A tryptophan on one of the target's strands sits in the middle of this binding site, with a tyrosine, a methionine and several charged side chains nearby. The target is a CdiI immunity protein domain-containing protein from Betaproteobacteria, and its partner is a helical minibinder of 75 residues.

Target sequence: MTANSYCVFEYLYRDAGNYKAWGELLLQGALSDADVECLRERFMGGGYFIAEQIGIPTLFENLWEECHSCRSDLDHVWHEFSDVREATPEDVASLPLWGKASDLVTAVRKVRTWNEVCSKNWGDTWL

Starting binder sequence: REAAARIPDEILGELRRKLVPFFRAYLFDGSRAAFERGVAVTGEIVPSYSPDELREVAEALYREFAAFADRRRGR

Predicted starting complex, target first:
């Protein structure tokens, strides 16, 4: 009966030292188990993506602010998919709508190759 | 070790950038499954290598990653 449902796409950024910043996208509609499987098939290694390439907000800035740091050789281009859940009323009231769940699936499906130069963190890391 | 030395520097750079999340998960979480996904990703980038060569490359790169992480511990 809730045909106008929302879901939340949960993701994170972990630098090479395993410090984390979390993010949430509010999506209109739902991501079925088949949609999630499709996403994981397209994500690098089943769970990693370049946020800039698919229009998802980057979390590096949040991590740097939280850690009172700046970009360093711990940083890299990869964000990590965590989970999908139904949105609560609080989520709908407080999170900006990113788009439809189907728009996210479409954006990810259009990725032929994850292009690291799309990221603001492009460059040498832990070398 | 010999297998990694045959890889052009540009390809090694790509490997190092793509393998960070798998090596991080293996190092910090103990996830052998994450390391094995890293081996699979190595095979996508250098598909002509045998399974043993792919593992040798991933292991060599992991040793470099672990040494780096040890020097940067406690950020």
């Amino acid at each position: 009966m809730t045909a106008n449902s929302y879901c939340v796409f949960e993701y994170l950024y972990r630098d090479a030292g395993n410090y984390k910043a979390w993010g949430e996208l509010l999506l209109q509609g739902a991501l079925s188990d088949a949609d999630v499987e499709c996403l994981r098939e397209r994500f690098m290694g089943g769970g990693y993506f370049i946020a800039e390439q698919i229009g998802i907000p980057t979390l590096f800035e949040n991590l740097w602010e939280e850690c009172h740091s700046c970009r360093s050789d711990l940083d890299h281009v990869w964000h990590e998919f965590s989970d999908v859940r139904e949105a609560t009323p609080e989520d709908v009231a407080s999170l900006p709508l990113w788009g439809k769940a189907s728009d996210l699936v479409t954006a990810v499906r259009k990725v032929r190759t994850w292009n690291e130069v799309c990221s603001k963190n492009w460059g040498d890391t832990w070398l | 070790r010999e297998a990694a030395a045959r890889i052009p520097d540009e390809i090694l750079g790509e490997l190092r950038r793509k393998l960070v999340p798998f090596f991080r998960a293996y190092l910090f979480d103990g996830s052998r499954a994450a390391f094995e996904r890293g081996v699979a990703v190595t095979g996508e980038i250098v598909p002509s290598y045998s399974p043993d060569e792919l593992r040798e490359v991933a292991e060599a790169l992991y040793r470099e990653f672990a040494a780096f992480a040890d020097r940067r511990r406690g950020r």

The binder's second helix lies across that tryptophan, target W78, while its fourth helix and tail meet the loop around target D73 and L74. Each step below is compared with the parent sequence, the best design up to that point. Every structure and binding outcome here is computed, with nothing measured experimentally.

## Step 1: A69V

What does A69V, a slightly larger side chain in the binder's fourth helix, do?

Result: The variant outperforms the starting design in silico by a wide margin. Binder A69 has no consistent contact with the target, and valine only grazes target A16. That hardly explains so large a gain, though valine may improve local packing. A69V is carried forward.

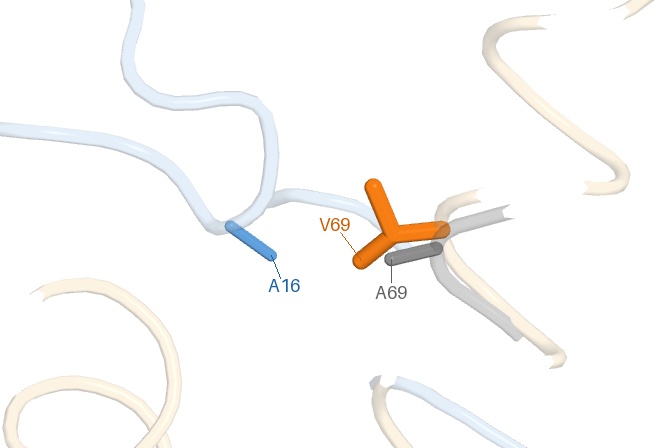
A69V near target A16, with the old side chain in gray, the new one in orange and the target in blue. Each close-up shows one of several predicted models, with close polar atoms joined by dashes; the discussion ignores those that don't recur across predictions.

## Step 2: K18R/F65H

How does the binder fare with K18R in its second helix and F65H in its fourth?

Result: The pair is predicted to be strongly deleterious. In the parent sequence, binder K18 rests against target W78 and E116, and binder F65 against target A16 and W126. The variant cannot be placed reliably on the target, and this step alone cannot apportion the blame. Neither swap is kept.

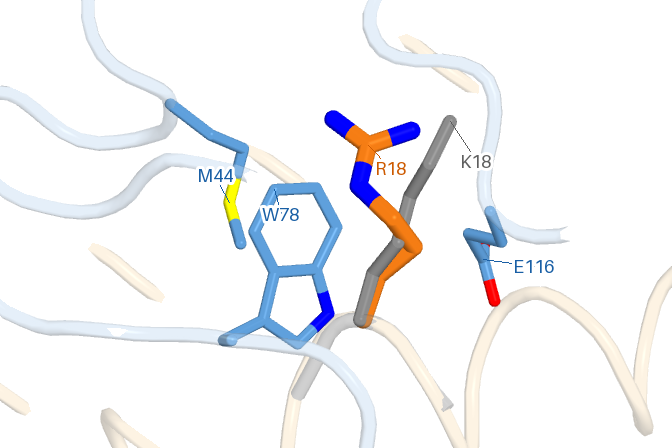
K18R, with the variant laid onto the parent's pose, beside target M44, W78 and E116.

## Step 3: F65H

What about F65H alone?

Result: This variant is also predicted to bind far worse, so K18R is not needed for the drop. No dependable bound structure emerges. Histidine is smaller and more polar than phenylalanine, which suggests that this particular parent relies on hydrophobic packing against target A16 and W126. The parent sequence stays.

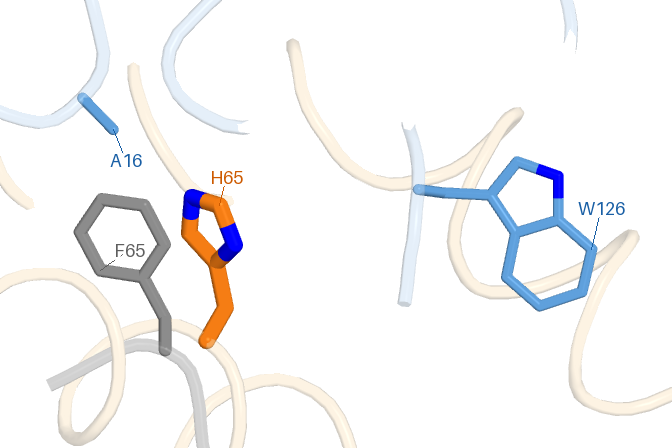
F65H with target A16 and W126.

## Step 4: D29Y

What happens when D29Y exchanges an acid for an aromatic ring in the binder's second helix?

Result: The swap is predicted to be very harmful. Binder D29 forms a salt bridge with target R14, which uncharged tyrosine cannot replace. Losing that pairing is a plausible cause, although the variant's position is too uncertain to show what the ring does. D29 stays.

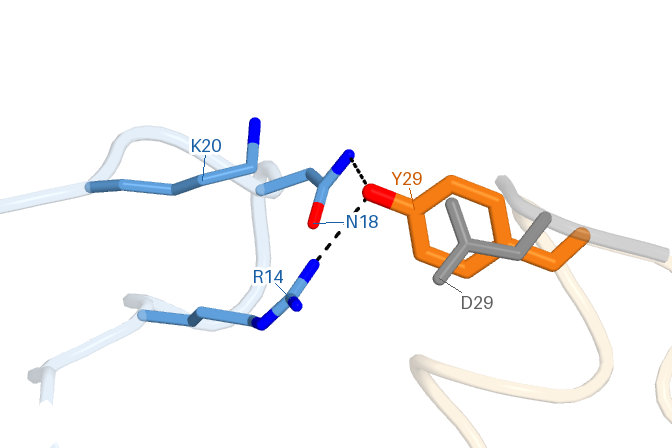
D29Y beside target R14, N18 and K20.

## Step 5: R16L

How does R16L, a hydrophobic swap earlier in the same helix, compare?

Result: It underperforms badly in silico and is dropped. Binder R16 lies against target W126 and L127 and has a backbone hydrogen bond to W126. Leucine may lack the reach or polarity needed here, but there is no trustworthy model of the new complex to confirm it.

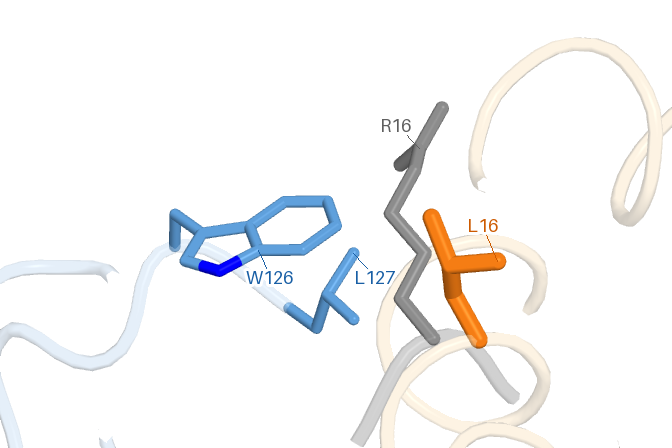
R16L with target W126 and L127.

## Step 6: V20H

What follows when V20H puts a polar ring in the binder's second helix?

Result: The swap is predicted to be neutral. Like valine, histidine sits against target A16, H76 and W126, and it adds hydrogen bonds to target T125 and the A16 backbone. The binder's tail also gains contacts with target S72, D15 and Y19. The cost of taking polar groups out of water may offset these additions. The parent sequence keeps V20.

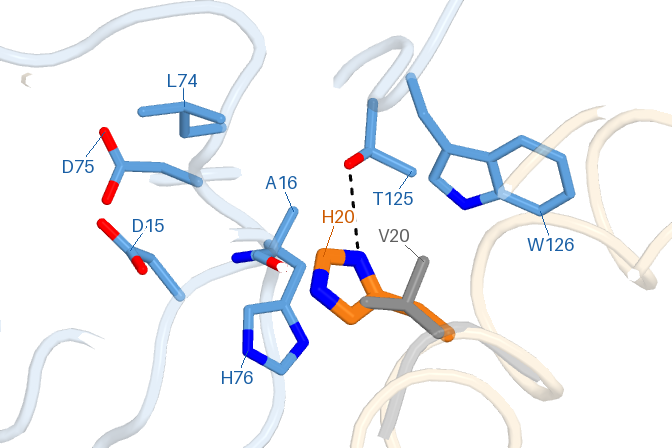
V20H among target residues including A16, H76, T125 and W126.

## Step 7: F68H

What does F68H do near the end of the binder's fourth helix?

Result: The variant is predicted to bind worse. Phenylalanine touches target D73, L74 and W126. Histidine keeps W126 and hydrogen bonds to D73 but gives up L74, while binder K18 loses contact with target W78. The hydrogen bond seems a poor trade for nonpolar contact with the leucine, and F68 remains.

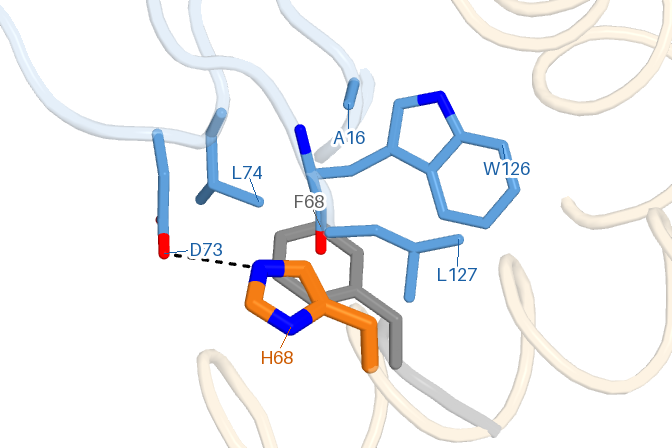
F68H near target D73, L74 and W126.

## Step 8: R24T

How does the binder respond to R24T, which shortens a side chain in its second helix and removes a charge?

Result: The swap is predicted to be strongly beneficial. Binder R24 hydrogen bonds to target N18 and Y48 and forms a salt bridge with target E80, but it also holds a positive charge close to target R14. Threonine settles against target R14 and A16, and binder K18 gains contact with target M44. Relief from charge repulsion probably outweighs the lost polar bonds. R24T joins A69V in the parent sequence.

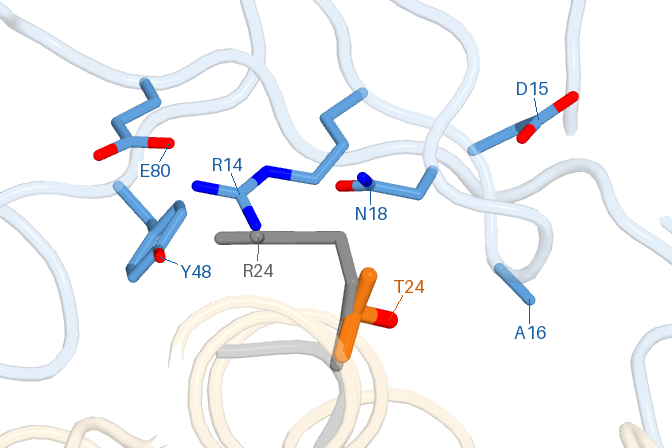
R24T surrounded by target R14, A16, N18, Y48 and E80.

## Step 9: F22S

What comes of F22S, a small polar residue in place of a ring on the binder's second helix?

Result: The variant underperforms in silico. Binder F22 covers target M44, G45 and Y48, whereas serine reaches only Y48, with a backbone hydrogen bond. Contacts shift elsewhere too: binder R37 gains a hydrogen bond to target Y48, while backbone hydrogen bonds to target W78 and W126 disappear. This patch appears to prefer a broad hydrophobic partner, and F22 is retained.

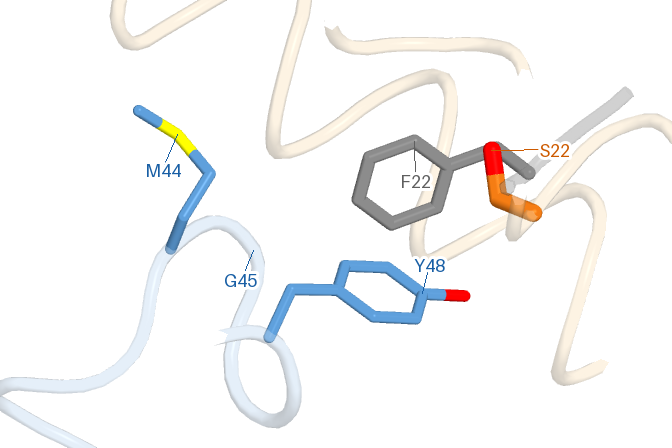
F22S with target M44, G45 and Y48.

## Step 10: F65H with T24

What does F65H do now that the parent sequence carries R24T?

Result: This time it is predicted to be harmless, though with no gain it is not adopted. Histidine only brushes target A16 and loses the phenylalanine's contact with target W126, and binder R16 lets go of target W126 and L127. Only R24T separates this variant from that of step 3, so T24 seems to make the interface less dependent on packing around W126.

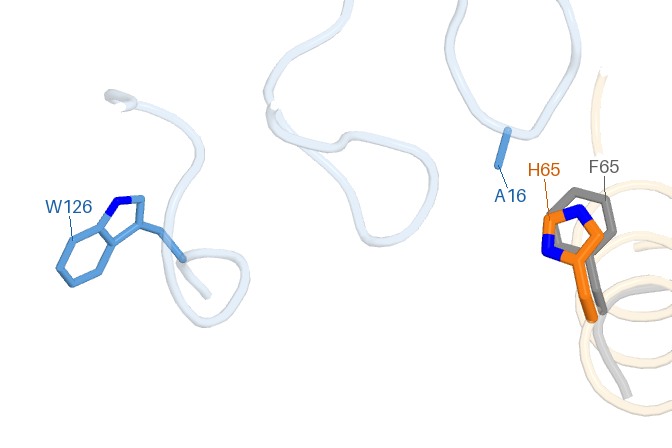
F65H beside target A16 and W126.

## Step 11: T24Y/R37L

How do T24Y in the binder's second helix and R37L in its third work together?

Result: The combination is predicted to be deleterious and is set aside. Tyrosine still meets target R14 but exchanges target A16 for H76. Binder position 37 only skims target G45, as either arginine or leucine. A bulky ring may fit position 24 less well than threonine, but the two swaps are not tested separately.

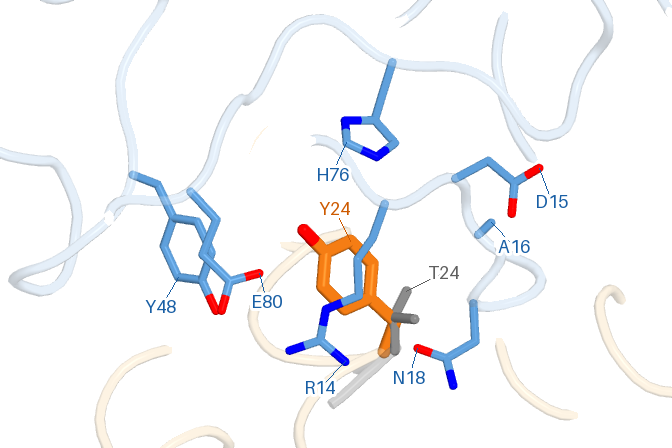
T24Y among target residues including R14, A16 and H76.

## Step 12: P21L

What is the effect of P21L, which replaces a proline within the binder's second helix?

Result: The leucine variant is predicted to bind worse. Proline nestles against target Y48 and W78, and leucine keeps both while adding target H76. The contacts alone do not explain the loss. Proline's compact ring, or the shape it gives the helix, may suit these aromatic neighbours better. P21 stays.

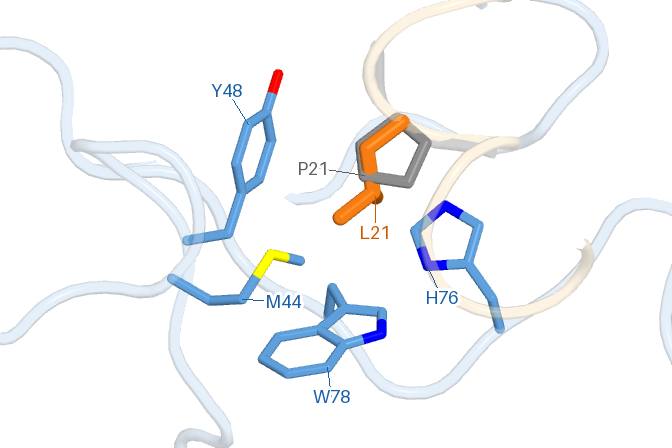
P21L with target M44, Y48, H76 and W78.

## Step 13: F28S

What happens when F28S removes a ring farther along that helix?

Result: The variant performs about as well as the parent sequence in silico. Binder F28 lies on target G17 and N18, serine keeps only N18, and binder K18 slips off target M44. The ring apparently adds little against this small, fairly polar patch. The swap is not carried forward.

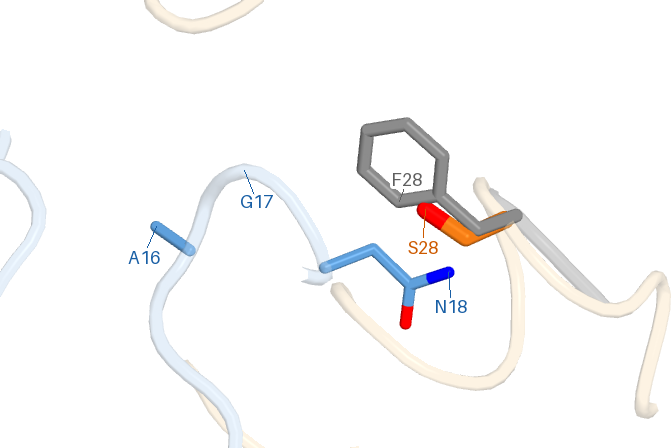
F28S next to target A16, G17 and N18.

## Step 14: R1S/F65H

How does F65H fare alongside R1S, at the binder's N-terminus?

Result: The pair is predicted to be helpful. Neither arginine nor serine at binder position 1 makes a lasting target contact. H65 again only brushes target A16, while binder R16 loses target W126 and binder K18 loses target M44. In the tail, binder R75 gains a salt bridge with target D15 and contact with target Y19 and C67.

Since F65H alone is neutral on this parent, R1S appears to make the difference, at least alongside H65. No direct contact explains why. Both swaps enter the parent sequence.

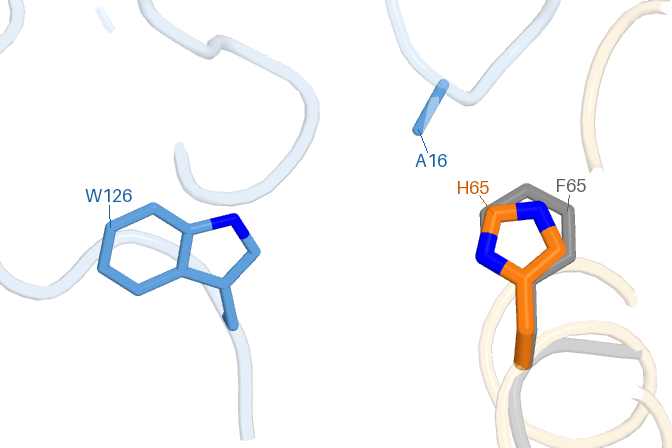
F65H shown with target A16 and W126.

## Step 15: R17K

What does R17K, one positive side chain for another in the binder's second helix, change?

Result: Lysine underperforms arginine in silico. It keeps the backbone hydrogen bond to target W78 and contact with target W122, and picks up target T125, but the salt bridge to target E116 is gone. Binder V20 also loses target A16, and binder R75 loses target C67 and S69. Arginine's longer reach and broad charged tip probably suit E116 better, and R17 is kept.

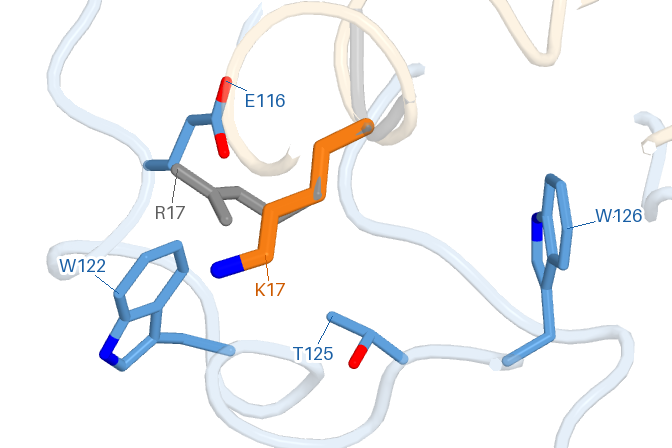
R17K near target E116, W122, T125 and W126.

## Step 16: K18M

What about K18M, which removes the charge at the neighbouring binder position?

Result: The swap is predicted to be harmful. Lysine lies along target W78, whereas methionine contacts target M44 instead. Binder R17 loses its backbone hydrogen bond to W78, and binder R75 parts from target C67 and S69. Lysine may help hold the helix in register over the tryptophan. The parent sequence is unchanged.

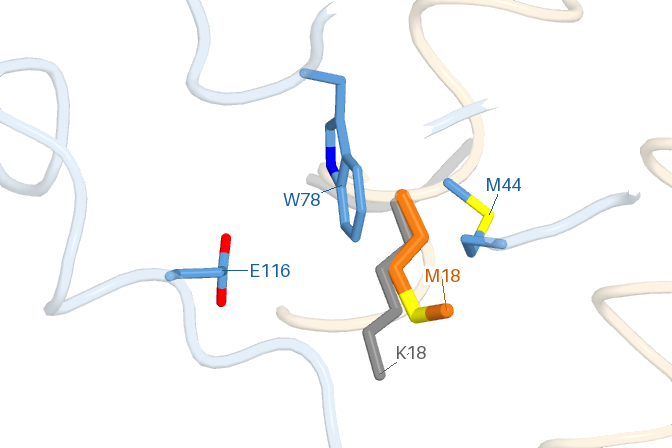
K18M with target M44, W78 and E116.

## What the predictions favor

The best design overall comes from step 14. It carries R1S/R24T/F65H/A69V and far outperforms the starting design in silico.

Final binder sequence: SEAAARIPDEILGELRRKLVPFFTAYLFDGSRAAFERGVAVTGEIVPSYSPDELREVAEALYREHAAFVDRRRGR

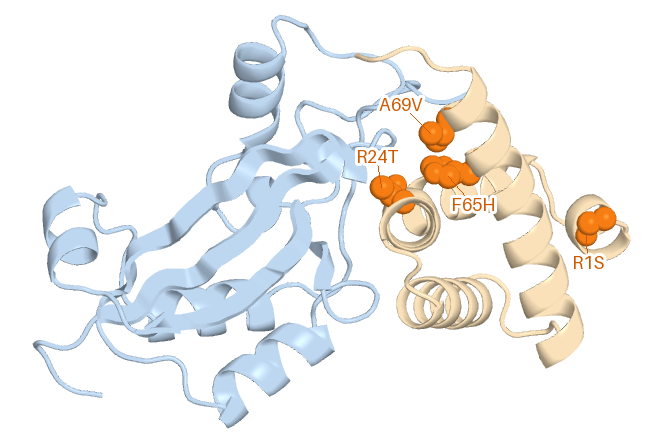
The whole final complex, with the target in pale blue, the binder in pale orange and side chains that differ from the start as orange spheres.

The binder's second helix carries most of the modelled interface. The predictions favor arginine at 17 to reach target E116, lysine at 18 and a compact proline at 21 against target W78, and a hydrophobic ring at 22 over target M44, G45 and Y48. Near target R14, they favor a small uncharged residue at 24 and an acid at 29.

Toward the binder's C-terminus, they favor phenylalanine at 68 against target L74 and valine at 69. Binder R72 and R75 pair with target aspartates, though neither is varied. Binder positions 20 and 28 tolerate the polar swaps tried, while 65 accepts histidine only once T24 is present. Arginine is preferred to leucine at 16, a comparison made only before R24T.

The changes to avoid, by these predictions, are placing a positive charge beside target R14, breaking the salt bridges to target R14 or E116, and trading the binder's rings at 22 and 68 for polar side chains, even ones that add a hydrogen bond.